# Minibinder variants against a BlaI/MecI/CopY family regulator

The target is a BlaI/MecI/CopY family transcriptional regulator from Bacillota.

Target sequence: MRDNKFSLTPNEQEIMELLWSENQPLSRSQIIELSTERSWKSSSIHILLNQLLKKEAIKVDGFVKTGKNYGRTFSASITKGDYEAMQLKKSFGTFSLKSADLGDFVASLFQDEEIDDETLNRLEAILEAKKRSKKK

Starting binder sequence: SPMTPDEEQLNAELALLLMTLRVLEAFLEDAQRRAAGRGPAAYRRRLARRLRTTRRMMREVRELMAQ

Here is the predicted structure of the unmutated complex.
């Protein structure tokens, strides 16, 4: 897999959150209609979608008839989990870690390990250790 | 008084832990969507429990970072 390193702007994030939650292709008009509490103006939609296409965060997934014309539909090219893992990977090299257990755990997430109760127990143990360190 | 180097390191580790938990939350949410109405009931209950645990830990990390 090519390692795509990008970050979403707040407005781009809003569109991606919609696409991830709807889990189906959406037209430009549907994105505007479904984004009932959006922070971006509807006139900006073409710019935002073009930016997302350039980042390869979305793809054109078909066409739908809108009145007399046809419009492109868009779907997410990456899952939310893939995006969050990308952000974690970008940030991982910027942290100065004294504890190897958290670093080892983060590395293991990139091996597509199954999330089970043992995984959560390890994370909870790490969190409890950090609580003790904070208390002194 | 100003933050010590150890306190700065702890906050950095908490931030990384929070990012890690966000990844887990996203994966569990996706699994829950795929299992909705179709997966065995026991599996769906396990996913819900794991998601609640993950979200509880996220809240606790945020509270520690806010102190």

All structures and binding changes described here are a model's predictions, not measurements.

## The middle of helix 1

Phenylalanine in place of the binder's Leu16 is a predicted gain for binding. The leucine sits among target residues Leu88, Phe95, Leu97, Leu102 and Val106. The ring keeps these contacts and adds Ser91 and Phe92, probably filling the hydrophobic pocket more completely. The mutation is carried forward.

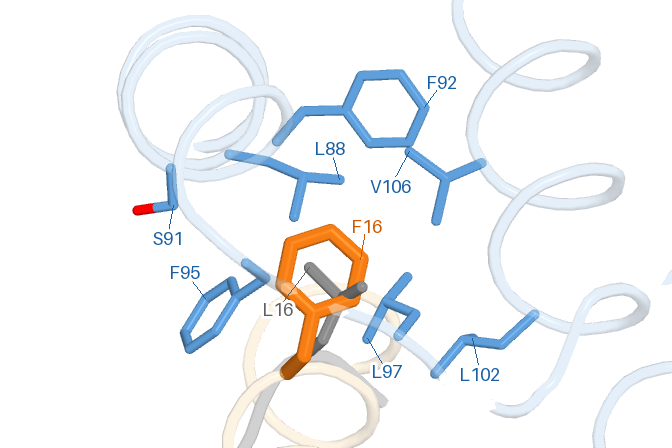
Phenylalanine (orange) in place of Leu16 (gray), with target residues in blue, including Leu88, Phe92 and Phe95. Each close-up shows one of several predicted models, with close polar atoms joined by dashes; the description keeps to bonds found in a majority of the models.

In the modelled complex, the variant with tyrosine in place of Phe16 binds far less favorably than the best design so far. The ring retains its target neighbors except Val106. Burying a hydroxyl in this nonpolar pocket is the likely cost, and Phe16 stays.

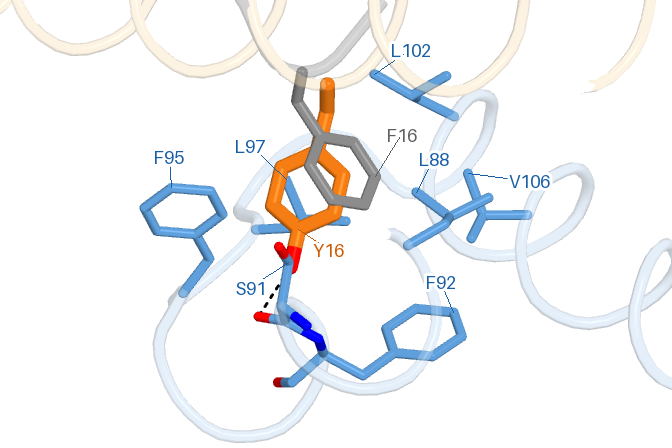
Tyrosine in place of Phe16, with target residues including Phe92, Leu102 and Val106.

Per the model, phenylalanine in place of Leu17 probably lowers affinity. It keeps target Leu102 and Leu127 and adds Leu123 and Ile126, but binder Gln9 and Glu13 lose hydrogen bonds to the target backbone at Ser96 and Lys98, respectively. The extra bulk may unseat this stretch of helix.

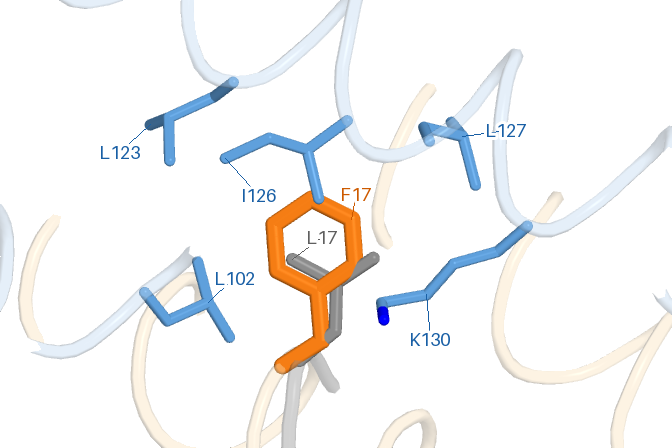
Phenylalanine in place of Leu17, with target residues including Leu102, Ile126 and Leu127.

## The charged residues of helix 2

Lysine in place of Glu60 seems to hurt predicted binding badly. The glutamate touches target Leu127 and forms a salt bridge with Lys131, though it lies near the like-charged Glu128. Lysine instead pairs with Glu128 and contacts Glu124, and the binder shifts on the target. The Lys131 pairing may help hold the helices in position.

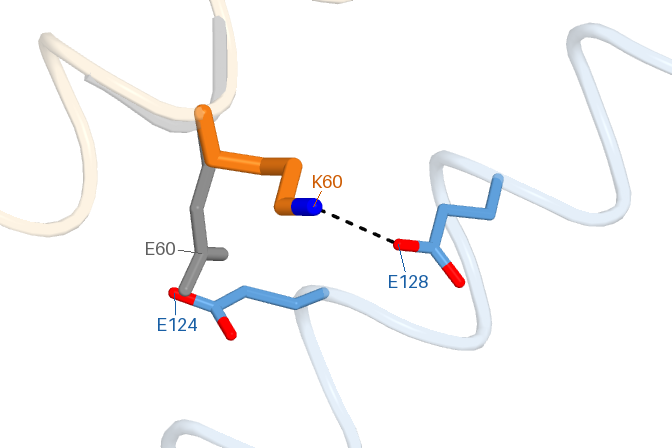
Lysine in place of Glu60 near target Glu124 and Glu128, with the earlier binder overlaid on the new pose.

With histidine in place of Arg50, predicted binding goes down. Arginine forms a salt bridge with target Asp117 and a hydrogen bond to the Ile115 backbone. Histidine still rests against Asp116 and Leu120, but misses that backbone and offers Asp117 only a hydrogen bond, probably because it is shorter and mostly uncharged.

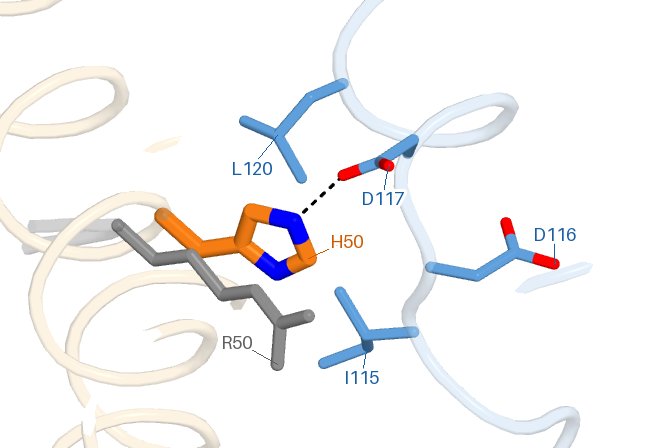
Histidine in place of Arg50, with target Ile115, Asp116, Asp117 and Leu120.

## Along the nonpolar face of helix 1

Tyrosine in place of Ala26 is a large predicted loss for binding. Alanine fits against target Lys80 and Glu84, whereas tyrosine meets Lys80 and Gly81. The distant binder residues Leu10 and Glu13 also lose contacts, suggesting that the ring disturbs how the whole helix lies.

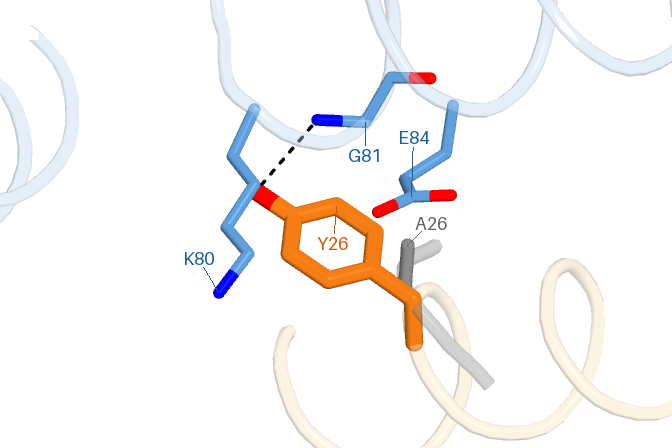
Tyrosine in place of Ala26, with target Lys80, Gly81 and Glu84.

Modelled with the target, the variant carrying aspartate in place of Phe16 binds much less favorably than the best design so far. Of the target's pocket residues, it contacts only Leu97. A new hydrogen bond to the Lys98 backbone apparently cannot make up for trading a buried ring for a small, charged group.

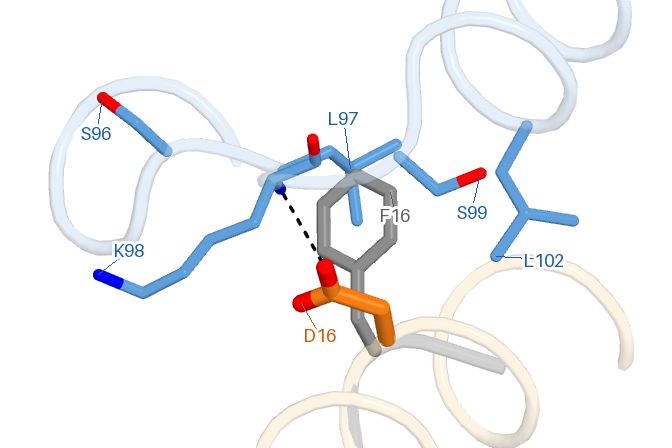
Aspartate in place of Phe16 near target Leu97 and Lys98, with the earlier binder overlaid on the new pose.

According to the model, asparagine in place of Val23 probably lowers affinity sharply. Valine nestles against target Glu84, Ala85 and Leu88, while asparagine leaves them and only grazes Phe110. A polar amide appears poorly suited to this patch.

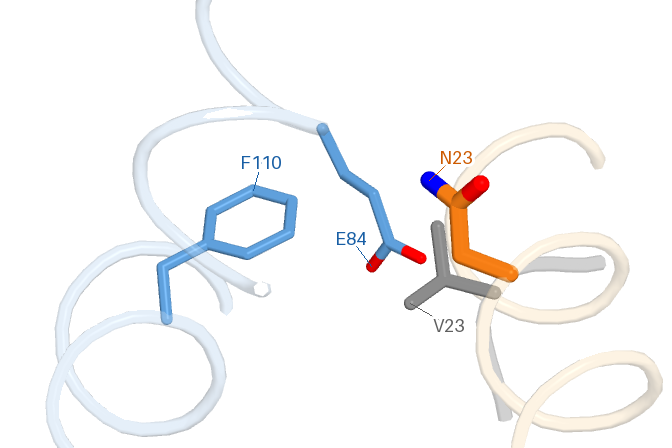
Asparagine in place of Val23 near target Glu84 and Phe110, with the earlier binder overlaid on the new pose.

Methionine in place of Leu21 seems to help predicted binding. Leucine scarcely reaches target Leu123, whereas the longer, flexible methionine lies against both Leu123 and Leu127. This added hydrophobic contact apparently outweighs the contacts lost by binder Leu10 and Leu24. Met21 joins Phe16 in the best design so far.

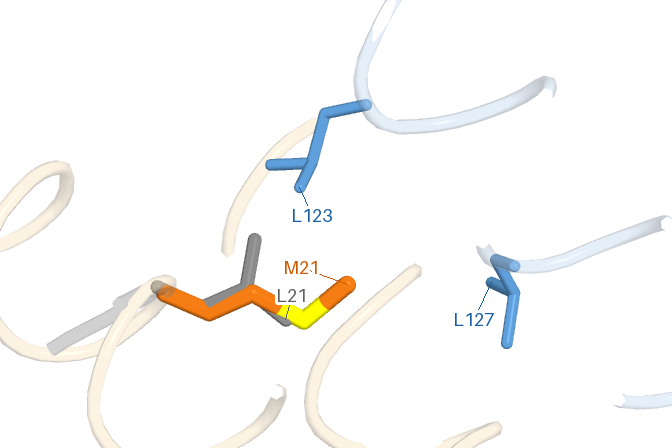
Methionine in place of Leu21, with target Leu123 and Leu127.

With arginine in place of Phe27, computed binding goes down. Both side chains touch target Ile115, but arginine gives up Gly81 and forms a hydrogen bond to the Leu109 backbone. Binder Leu17 also loses contact with target Leu102. In this design the new bond seems not to repay the losses.

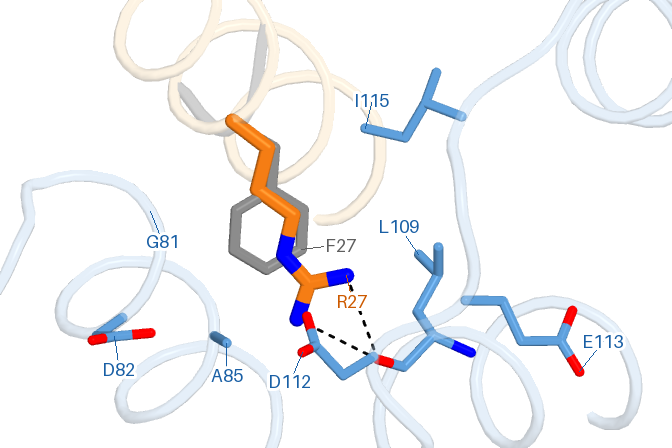
Arginine in place of Phe27, with target residues including Gly81, Leu109 and Ile115.

## The first half of helix 1

Isoleucine in place of Ala12 is predicted to be binding-neutral. Either residue contacts only target Phe95, so the larger side chain finds no new partner. Alanine is retained.

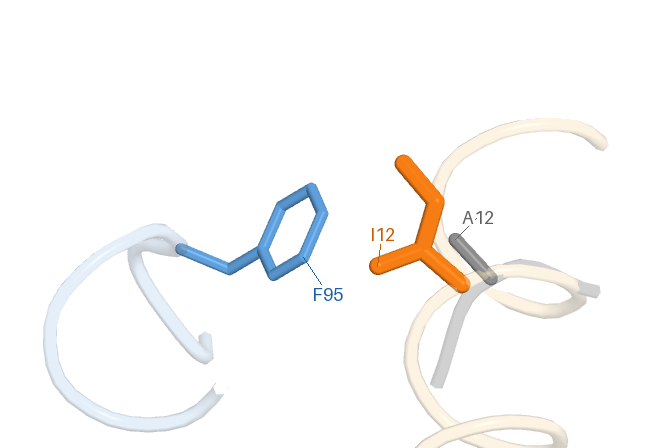
Isoleucine in place of Ala12, with target Phe95.

In the computed complex, the variant with aspartate in place of Asn11 binds about as favorably as the best design so far. A glancing contact with target Lys134 becomes a salt bridge, which may be worth little at the edge of the interface, where water competes. The mutation is not kept.

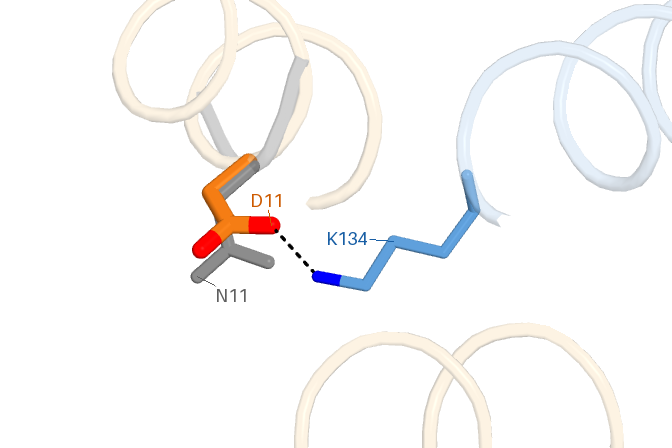
Aspartate in place of Asn11, with target Lys134.

Per the model, lysine in place of Leu17 probably lowers affinity greatly. The variant cannot be placed reliably on the target, so its contacts are unknown. The leucine lies against target Leu102 and Leu127, where a charge would plausibly be costly to bury.

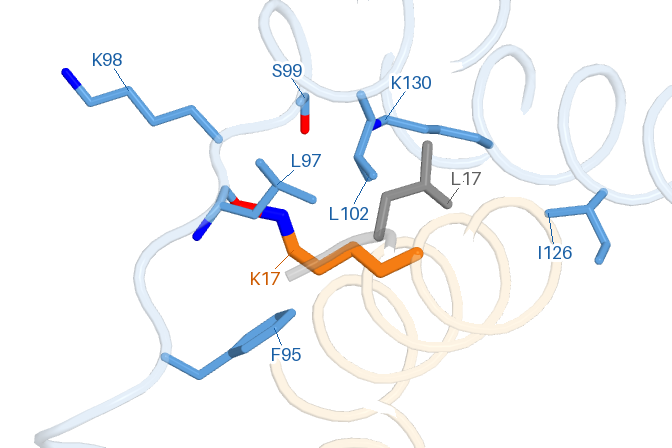
Lysine in place of Leu17, with target residues including Leu102, Ile126 and Lys130.

## The patch around target Ile115 and the flanking contacts

Together, valine in place of Leu24 and arginine in place of Phe27 seem to help predicted binding. Valine keeps the leucine's contacts with target Phe105 and Leu109 and adds Ile115, while arginine again exchanges Gly81 for a hydrogen bond to the Leu109 backbone. Since arginine alone is unfavorable, the smaller valine makes the difference in this pair, perhaps by letting the helix settle closer. Valine is not tested alone, and both mutations are carried forward.

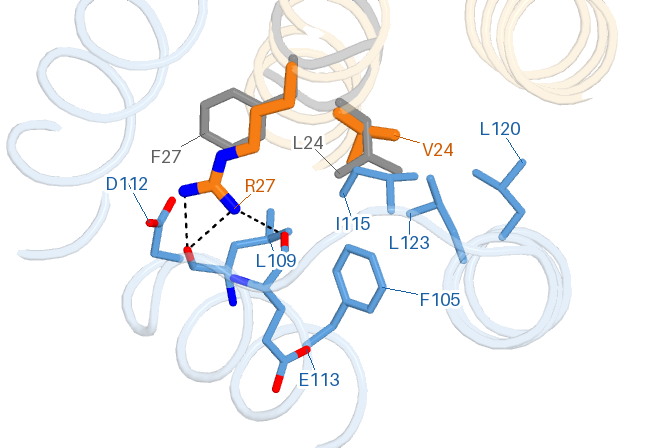
Valine in place of Leu24 and arginine in place of Phe27, with target residues including Phe105, Leu109 and Ile115.

With tyrosine in place of Arg27 and leucine in place of Met57, predicted binding stays about level. Tyrosine lacks arginine's backbone hydrogen bond but lies against target Gly81, Leu109, Glu113 and Ile115. Leucine matches methionine's contacts with target Leu123, Glu124 and Leu127. Their separate effects are unknown, and neither is kept.

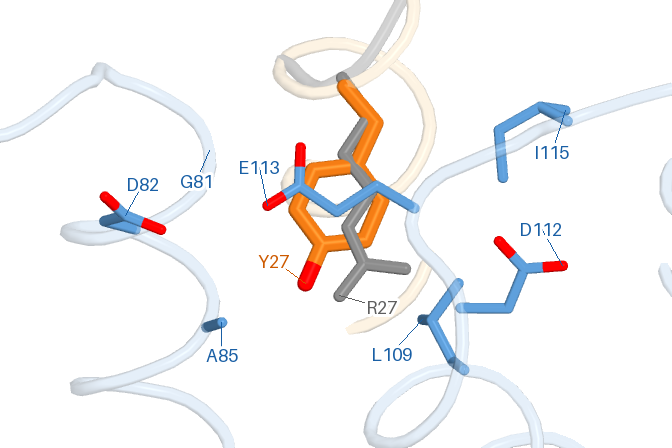
Tyrosine in place of Arg27, with target residues including Gly81, Leu109, Glu113 and Ile115.

Glutamine in place of Glu60 is binding-neutral in the model. It preserves the contacts with target Leu127 and Lys131, with a hydrogen bond replacing the salt bridge. Relief of the repulsion from target Glu128 may offset the lost charge pair. Glutamate stays.

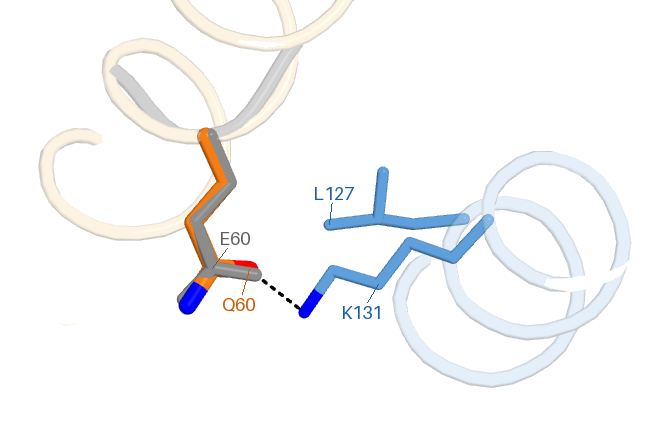
Glutamine in place of Glu60, with target Leu127 and Lys131.

In the modelled complex, the variant with tryptophan in place of Arg27 binds less favorably than the best design so far. The indole touches target Leu109, Glu113 and Ile115 but makes no backbone hydrogen bond. Binder Val23, Val24 and Ala26 also lose contacts, which suggests crowding by the large ring.

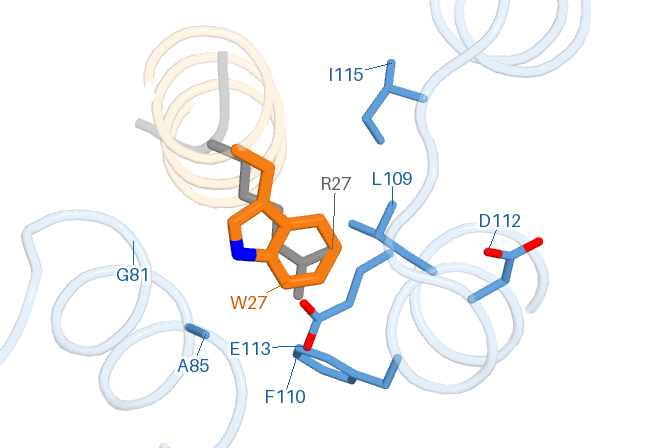
Tryptophan in place of Arg27, with target residues including Leu109, Glu113 and Ile115.

The model indicates that tryptophan in place of Glu13, combined with asparagine in place of Met57, probably lowers affinity severely. No reliable arrangement of the complex emerges. Glu13 normally bonds to the target backbone at Lys98 and Ser99 and pairs with Lys130, while the binder's Met57 covers target Leu123 and Leu127. Either loss, or both, could be responsible.

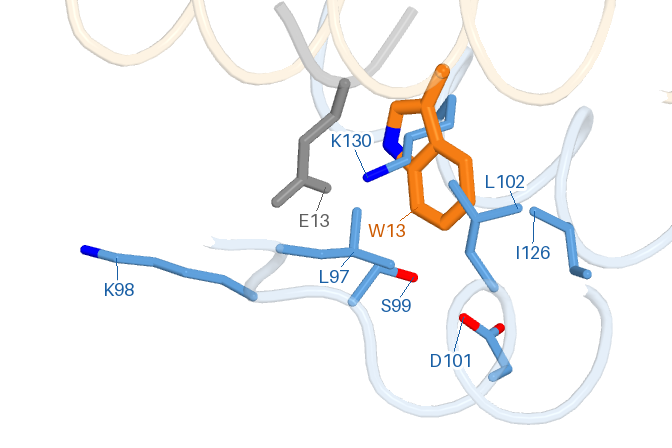
Tryptophan in place of Glu13 near target Lys98, Ser99 and Lys130, with the variant overlaid on the earlier design's pose.

## The whole interface

The best design overall carries Phe16, Met21, Val24 and Arg27. It is predicted to bind far better than the starting design, and its interface is modelled with confidence.

Final binder sequence: SPMTPDEEQLNAELAFLLMTMRVVEARLEDAQRRAAGRGPAAYRRRLARRLRTTRRMMREVRELMAQ

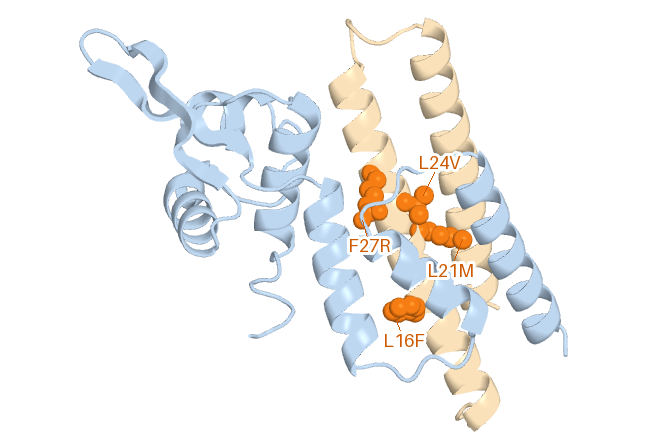
The final complex, with the target in pale blue, the binder in pale orange and side chains that differ from the start as orange spheres.

The predictions favor a closely fitted hydrophobic face on the binder's helix 1. Phenylalanine at position 16 fills the pocket lined by target Leu88, Phe92 and Phe95, while leucine at 17 and methionine at 21 meet target Leu127. Small nonpolar residues suit binder positions 23 and 26, and valine at 24 is favored together with arginine at 27.

Around this core, the favored design has polar anchors. Binder Arg50 engages target Asp117 and the Ile115 backbone, and glutamate or glutamine at position 60 engages target Lys131. Binder Glu13 links the target's Lys98 loop to Lys130, although its contribution is not isolated. Extra bulk at binder position 12 or a salt bridge from 11 adds little.

The predictions disfavor polar or charged groups at binder positions 16, 17 and 23, aromatic rings at 17 and 26, tryptophan at 27, histidine at 50 and lysine at 60.